The target is excinuclease ABC subunit A from an unclassified Campylobacter, possibly a single domain of it: MKKFLSIVAALAVCANFAFAKNEVKKFSISKALSDPAVKSVLDPSVKLSFGKKGGGKKITGLISSNKKANKVGKSEEEACFRAFASAMISFQERAKREGGNKAVNLSSYYYKHEFVSDKEFECGIGNIMVGVTFRGYIAK

The starting binder is a nanobody, numbered sequentially along its chain: EVQLVESGGGLVQAGGSLRLFCAASGFTTSDYVMAWLRQAPGKRREWVALIDEDDSTVYADSVKDRFTISRDNAKNTVSLQMNSLKPEDTAIYFCARFKDVVIDLWGQGTQVTVSS

Structure prediction before any mutation:
């Protein structure tokens, strides 16, 4: 009885926080890639291809990158573009470590929800943080 | 079993300094974005500072250049150094852990009172 009540209380607290506002919105990939702040931190020698696009020989299994950014002094779009850039940097760094030259089939996987698009990506919107998750392969 | 416990609050004169501590148990703070928030009497809870998994920090404009958030991995604590305190800084200060983009764990809070 006492142990069961403690477990229920803990689950209720976790459930309340899990139901805290976490709105998922979609943002343009092309607009993010052309944003000056994003463009300045990406390495153009490592190609990024989204959705079902991307050629070459895959040299890794499916890789995930989960990145966050703060919204302080930024619009939701600006913050999501920052998180997007961080995820793309993660894939580009992995490509270099693996001896590849591109990341392919990049798709959103926010909270394990697959969203395959070459035009948009998903971004979770919190109170002061935003987040993205991408999956894809390194190729050569 | 997972919890945050704040300490270090108290009464201090305007212009003084105070250091708050947030002790984490049941998880490693360096795996999470951690933050300090505060709630003044009759006000909504507001964000003060955060520190991400890479120790990058961000501050609310009202505390920038006066407050410093830091992490001590050996002690599994997050702290808030508060300098040049003003009466407007009087509040209950809360430590928080983010799971993804929402706060999923709060401490009980520690009272900071700045007298003029």
């Amino acid at each position: 009885m006492k142990k069961f009540l403690s477990i229920v209380a803990a689950l209720a607290v976790c459930a309340n926080f899990a139901f805290a506002k976490n709105e998922v919105k979609k943002f343009s990939i092309s607009k993010a890639l052309s944003d000056p702040a994003v463009k300045s931190v990406l390495d153009p020698s490592v190609k990024l291809s989204f959705g079902k696009k991307g050629g070459g020989k895959k040299i890794t299994g499916l890789i995930s990158s989960n990145k966050k950014a703060n919204k302080v002094g930024k619009s939701e779009e600006e913050a999501c573009f920052r998180a997007f850039a961080s995820a793309m940097i993660s894939f580009q760094e992995r490509a270099k470590r693996e001896g590849g030259n591109k990341a392919v089939n990049l798709s959103s996987y926010y909270y394990k929800h697959e969203f395959v698009s070459d035009k948009e990506f998903e971004c979770g919107i919190g109170n002061i943080m935003v987040g993205v998750t991408f999956r894809g392969y390194i190729a050569k | 079993e997972v919890q945050l416990v704040e300490s270090g609050g108290g009464l201090v004169q305007a212009g003084g300094s105070l250091r708050l501590f947030c002790a984490a148990s049941g998880f490693t703070t360096s795996d999470y974005v951690m933050a300090w928030l505060r709630q003044a009497p009759g006000k909504r809870r507001e964000w003060v500072a955060l520190i991400d998994e890479d120790d990058s920090t961000v501050y609310a404009d009202s505390v920038k250049d006066r407050f410093t958030i830091s992490r001590d991995n050996a002690k599994n604590t997050v702290s808030l150094q508060m300098n040049s305190l003003k009466p407007e800084d009087t509040a209950i200060y809360f430590c928080a852990r983010f799971k993804d983009v929402v706060i999923d764990l709060w401490g009980q809070g520690t009272q900071v009172t700045v007298s003029s």

All structures and binding effects described here come from computation, not from measurement.

The first design has methionine in place of Leu50 and histidine in place of Val58, both in CDR2, and valine in place of Lys99 in CDR3. In this binder, the combination sharply reduces predicted binding. In the starting design, Val58 rests against the target's Asn70 and Val72, while Leu50 only grazes target Met129 and Lys99 only grazes target Tyr111. The variant cannot be placed reliably on the target. A polar ring may suit the Val72 surface less well than valine does, but the three effects cannot be separated. The starting design remains the reference against which variants are compared.

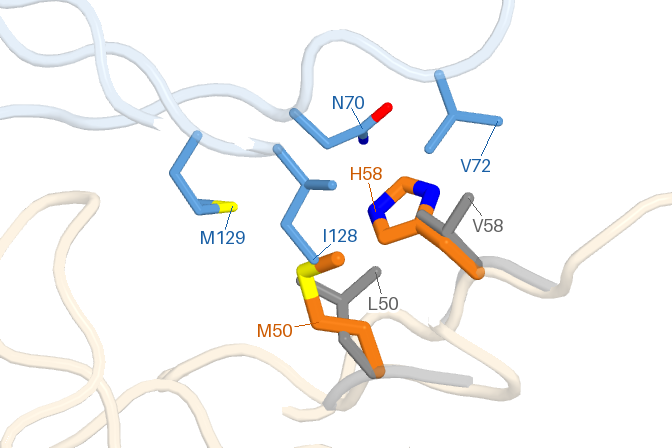
Methionine in place of Leu50 and histidine in place of Val58, laid onto the earlier pose near target Asn70, Val72, Ile128 and Met129, with old side chains gray, new ones orange and target residues blue. These views use one predicted model apiece and draw its polar contacts as dashes; the text follows the consensus of the predictions, so the two can differ.

The second design carries phenylalanine in place of both Ile103 and Leu105 in CDR3. Against the reference, this variant loses heavily on predicted affinity. Ile103 lies at the edge of target Phe17, and Leu105 has no lasting contact with the target. With the two rings present, no dependable pose emerges. Such sparse contacts do not explain so large a loss, and both mutations are dropped.

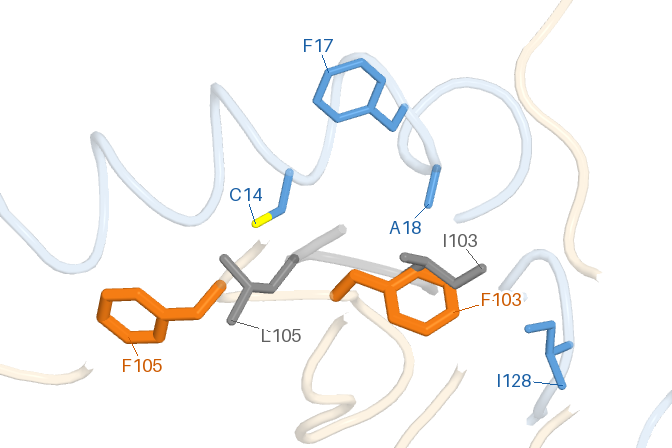
Phenylalanine in place of Ile103 and Leu105, with target Cys14, Phe17, Ala18 and Ile128.

Histidine in place of Asp100 in CDR3, when compared with the reference, produces much tighter predicted binding. The aspartate lies against the target's Tyr110 and Tyr111 and forms hydrogen bonds to both. Histidine gives up those bonds and keeps only the contact with Tyr111. Elsewhere, binder Ile103 gains a backbone-to-backbone hydrogen bond with target Phe19, and both Ile103 and the framework residue Trp106 settle against Phe19. A carboxylate is costly to strip of water, so a largely neutral side chain may sit more easily beside the tyrosines, although the new contacts at Phe19 could matter as much. The His100 design becomes the reference.

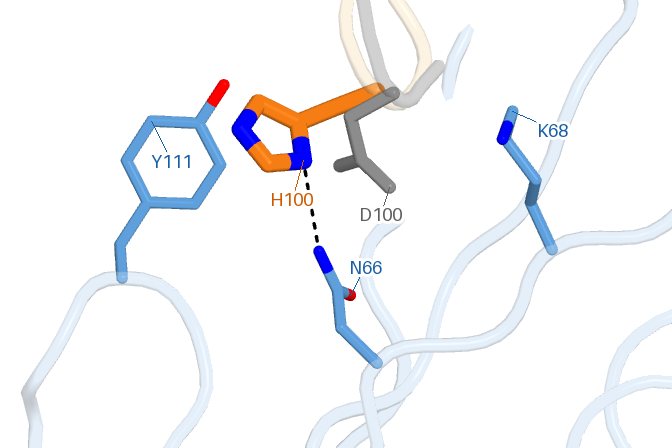
Histidine in place of Asp100, with the old binder laid onto the new pose, near target Asn66, Lys68 and Tyr111.

The next design has phenylalanine in place of Leu50 and tryptophan in place of Tyr59, both in CDR2. These mutations greatly reduce modelled binding. In the reference, Leu50 touches target Ile128. The phenylalanine reaches Met129 as well, while position 59 makes no steady contact with either ring. The pose shifts, however. Binder Val33 picks up target Lys68, and binder Trp47 meets and hydrogen-bonds to Asn70, but Trp47 leaves Phe19 and Ile128, and binder Leu37 also leaves Phe19. The lost hydrophobic contacts of the framework plausibly outweigh the gains, and neither mutation is kept.

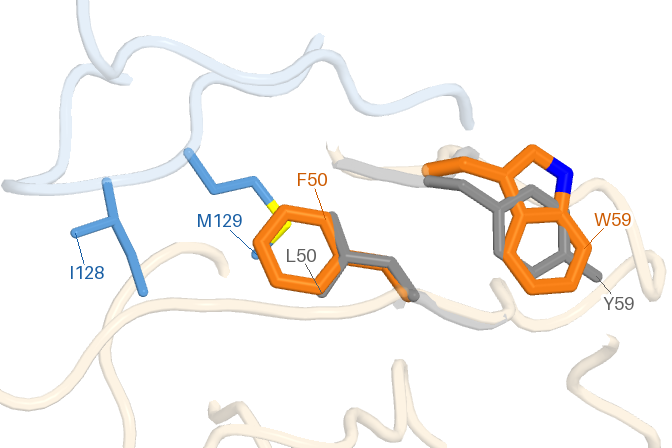
Phenylalanine in place of Leu50 and tryptophan in place of Tyr59, with the old binder laid onto the new pose, near target Ile128 and Met129.

Phenylalanine in place of Ile103 now appears alone. Against the reference, it falls far behind on computed affinity. The isoleucine meets target Phe19 through both close contact and a backbone hydrogen bond, whereas the variant has no well-defined pose. A branched aliphatic side chain may fit this spot in a way that a flat, larger ring cannot. Ile103 stays.

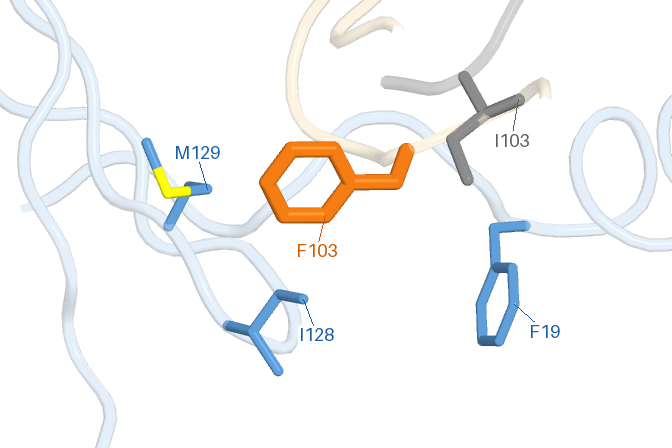
Phenylalanine in place of Ile103, with target Phe19, Ile128 and Met129.

Leucine in place of Val102 in CDR3, when compared with the reference, produces much looser predicted binding. Valine sits against target Ala20, and the leucine variant yields no trustworthy complex. The mutation adds just one carbon and moves the branch point away from the backbone. The Ala20 contact does not explain why that costs so much in this version of the loop, and the reference is unchanged.

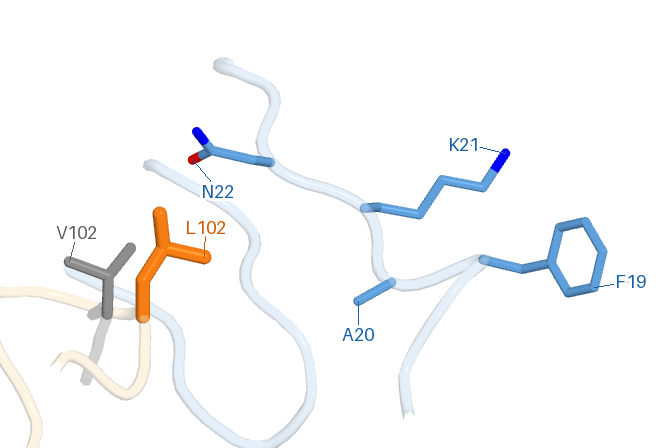
Leucine in place of Val102, with target Phe19, Ala20, Lys21 and Asn22.

In the following design, arginine in place of Leu50 and phenylalanine in place of Val102 together cut predicted binding severely. The original residues make nonpolar contacts, Leu50 with target Ile128 and Val102 with target Ala20, and the variant's position on the target is uncertain. A positive charge beside Ile128 or a bulky ring beside Ala20 could be responsible. Both mutations are set aside.

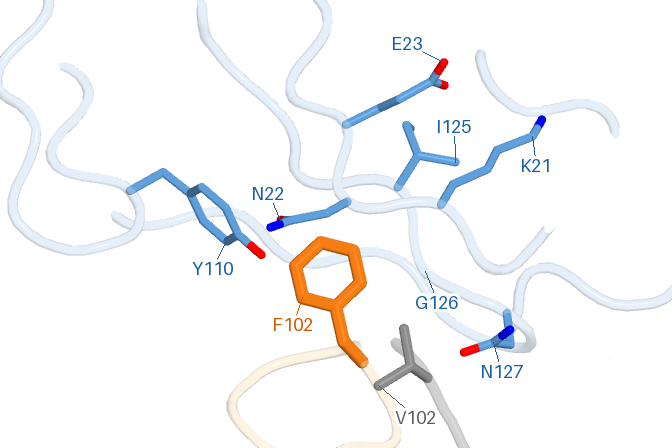
Phenylalanine in place of Val102, with target residues including Lys21, Asn22, Tyr110 and Gly126.

With threonine in place of Val58 in CDR2, the binder loses badly to the reference on modelled affinity. Val58 touches target Val72 in the reference, and the threonine variant finds no convincing pose. The two side chains have nearly the same shape, but threonine carries a hydroxyl where valine has a methyl. This suggests that nonpolar character matters against Val72, and valine is retained.

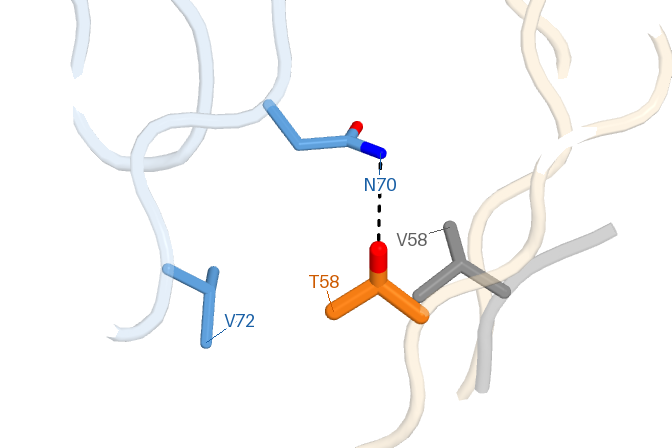
Threonine in place of Val58, with target Asn70 and Val72.

Leucine in place of Phe98 and glutamine in place of Ile103, both in CDR3, produce far looser computed binding than the reference shows. Phe98 lies across the target's Ile128 and Met129, and Ile103 lies against Phe19. No reliable arrangement is found for the variant. One mutation shrinks a hydrophobic side chain and the other makes one polar, so either might weaken the nonpolar part of the interface. Neither is carried forward.

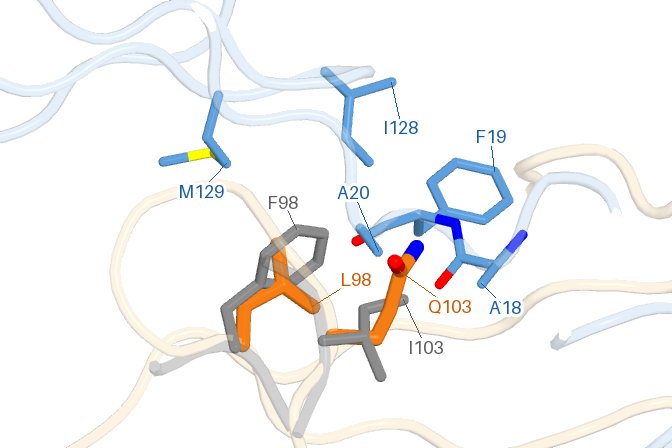
Glutamine in place of Ile103 and leucine in place of Phe98, laid onto the earlier pose near target Phe19, Ile128 and Met129.

Another design has phenylalanine in place of Val33 in CDR1 and asparagine in place of Val101 in CDR3. In this binder, the pair strongly reduces predicted binding. Both valines touch target Met129, and Val101 also reaches Asn22, Gly126 and Val130. The variant's pose is unresolved. The ring may crowd Met129, or the amide may lack partners on a largely nonpolar surface. The reference keeps both valines.

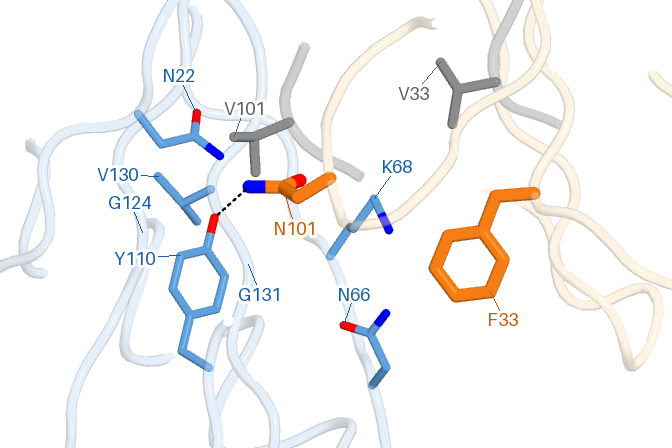
Asparagine in place of Val101 and phenylalanine in place of Val33, with target residues including Asn22, Lys68, Gly124 and Val130.

Against the reference, a design with proline in place of Val58, leucine in place of Phe98 and arginine in place of Ile103 loses by a wide margin on predicted affinity. The original residues meet three hydrophobic parts of the target: Val72, the Ile128 and Met129 pair, and Phe19, respectively. The variant cannot be positioned with confidence. Proline restricts the backbone, leucine offers less surface and arginine brings charge to a nonpolar contact. Any of these could contribute, and all are discarded.

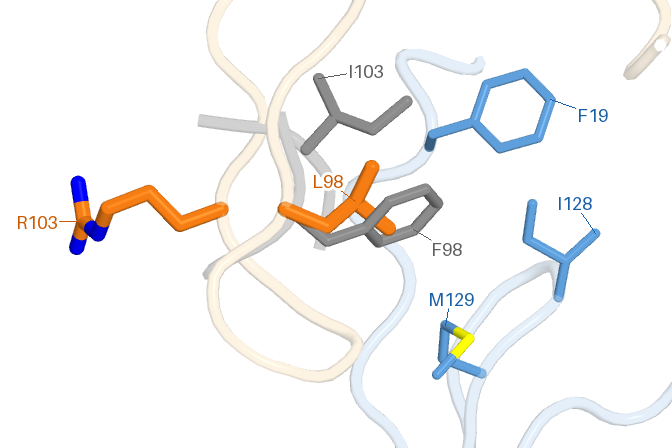
Leucine in place of Phe98 and arginine in place of Ile103, laid onto the earlier pose near target Phe19, Ile128 and Met129.

Tyrosine in place of Lys99 and asparagine in place of His100, when compared with the reference, produce tighter predicted binding. Lys99 has no steady partner here, and the tyrosine just brushes target Tyr111. Asn100 preserves the histidine's contact with Tyr111 and adds a hydrogen bond to target Asn66. Asparagine resembles the original aspartate in shape but has no charge, which fits the idea that this site prefers a neutral residue. The gain belongs to the pair, and this design becomes the reference.

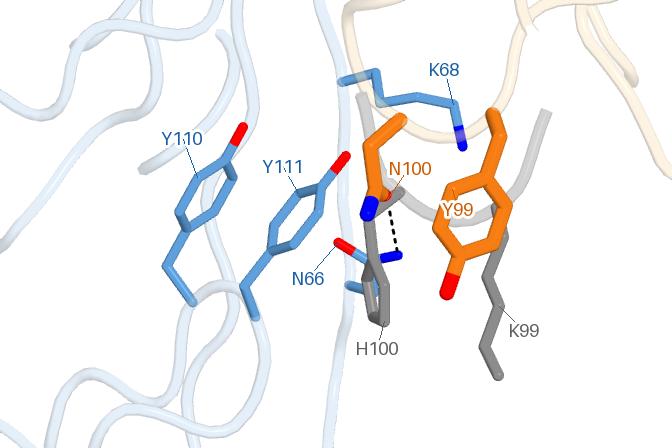
Asparagine in place of His100 and tyrosine in place of Lys99, with target Asn66, Lys68, Tyr110 and Tyr111.

In this binder, isoleucine in place of Phe98 markedly reduces computed binding. The phenylalanine spans target Ile128 and Met129, and without it no credible pose is obtained. Isoleucine is also hydrophobic, so the size or flat face of the ring is probably what counts. The two designs carrying leucine here are consistent with that reading. Phe98 is kept.

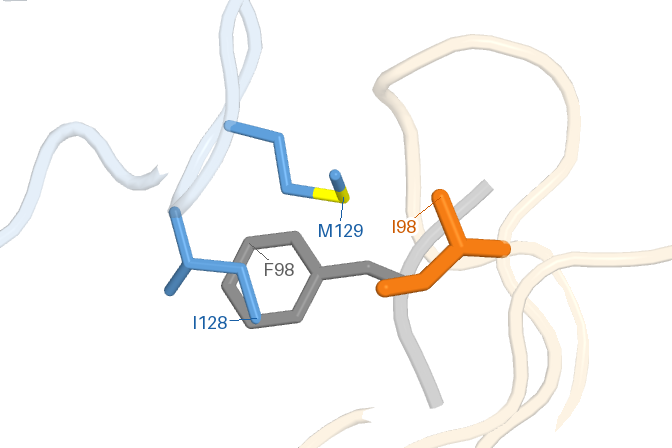
Isoleucine in place of Phe98, with target Ile128 and Met129.

The next design changes three consecutive CDR3 residues, with phenylalanine in place of Asn100, isoleucine in place of Val101 and leucine in place of Val102. Against the reference, it wins on predicted affinity. Phe100 gives up the hydrogen bond to target Asn66 but fills a broad site formed by Asn66, Lys67, Lys68, Tyr110, Tyr111 and Gly131. Ile101 keeps target Met129 and Val130 and exchanges Asn22 and Gly126 for Gly124, while Leu102 still meets Ala20. Binder Val33 gains contact with Lys68, and Ile103 loses its backbone hydrogen bond to Phe19.

Broader burial of nonpolar surface probably more than repays the lost hydrogen bonds, though no single mutation can be credited. Leu102 is strongly disfavored on its own in the earlier loop, so its effect seems to depend on its neighbors. All three mutations pass into the new reference.

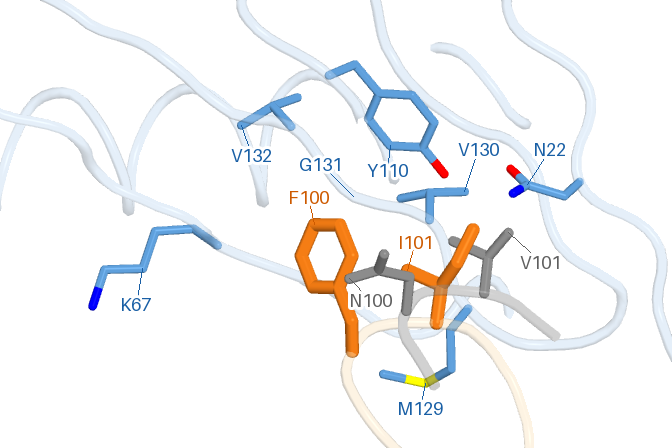
Isoleucine in place of Val101 and phenylalanine in place of Asn100, with target residues including Lys67, Tyr110, Met129, Val130 and Gly131.

Isoleucine in place of Val58 and tyrosine in place of Phe100, when compared with the reference, produce much looser modelled binding. Val58 rests on target Asn70 and Val72, but isoleucine loses Val72 and only skims Lys68, Ala69 and Asn70. Tyr100 stays against target Tyr110 and Tyr111, hydrogen-bonds to the backbone of Tyr111 and Lys112, and makes a backbone hydrogen bond with Lys68. It no longer has the phenylalanine's contacts with Asn66, Lys67 and Gly131.

Elsewhere, binder Asp54 gains a salt bridge to Lys67, Tyr99 closes on Tyr111 and Ile101 reaches Asn22, while Phe98 loses target Ile128. The added polar bonds apparently fail to make up for the lost nonpolar fit. Neither mutation can be blamed alone, and neither is kept.

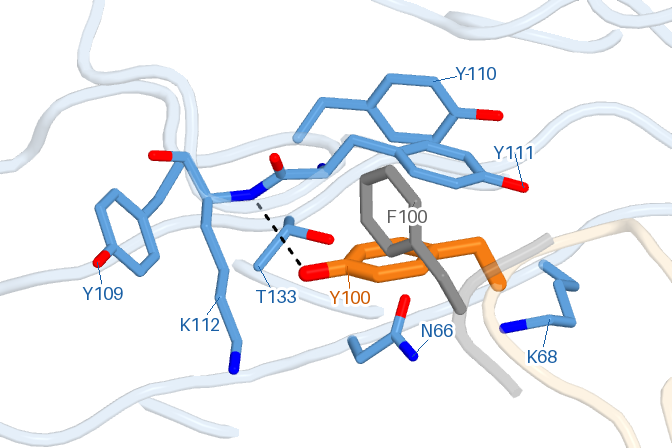
Tyrosine in place of Phe100, with the old binder laid onto the new pose, near target residues including Asn66, Lys68, Tyr110, Tyr111 and Lys112.

The best design overall carries Tyr99, Phe100, Ile101 and Leu102. Its interface is modelled with confidence, and it is predicted to bind far better than the starting nanobody.

Its sequence is: EVQLVESGGGLVQAGGSLRLFCAASGFTTSDYVMAWLRQAPGKRREWVALIDEDDSTVYADSVKDRFTISRDNAKNTVSLQMNSLKPEDTAIYFCARFYFILIDLWGQGTQVTVSS

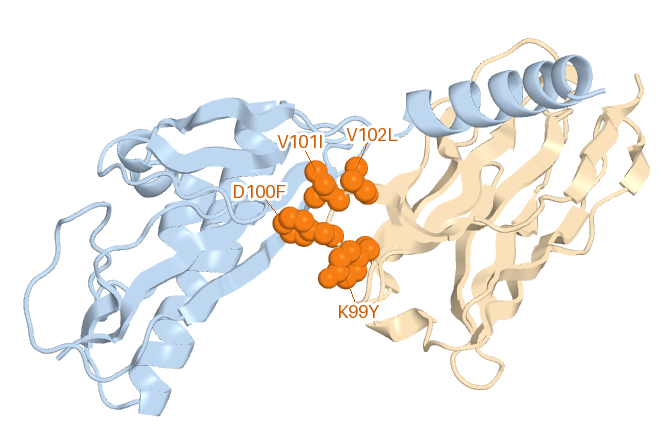
The whole final complex, with the target pale blue, the binder pale orange and the side chains that differ from the start shown as orange spheres.

For this target, the predictions favor a mostly hydrophobic interface led by CDR3. Binder position 98 calls for phenylalanine across target Ile128 and Met129. Position 100 does better uncharged, with phenylalanine between target Lys68 and the two tyrosines in the best design. Positions 101 to 103 suit branched aliphatic side chains, facing Met129 and Val130, Ala20, and Phe19 in turn, and leucine at 102 is supported only alongside Phe100 and Ile101. Outside CDR3, the favored arrangement keeps binder Val58 on target Val72, binder Val33 and a salt bridge from Glu53 at target Lys68, and the framework residues Leu37, Trp47 and Trp106 around target Phe19.

The predictions argue against a polar residue at 58, a smaller aliphatic one at 98, phenylalanine at 103 and, less certainly, polar or charged residues on the other nonpolar contacts. They also disfavor new hydrogen bonds or salt bridges that come at the expense of the fit around target Phe19, Val72 and Ile128.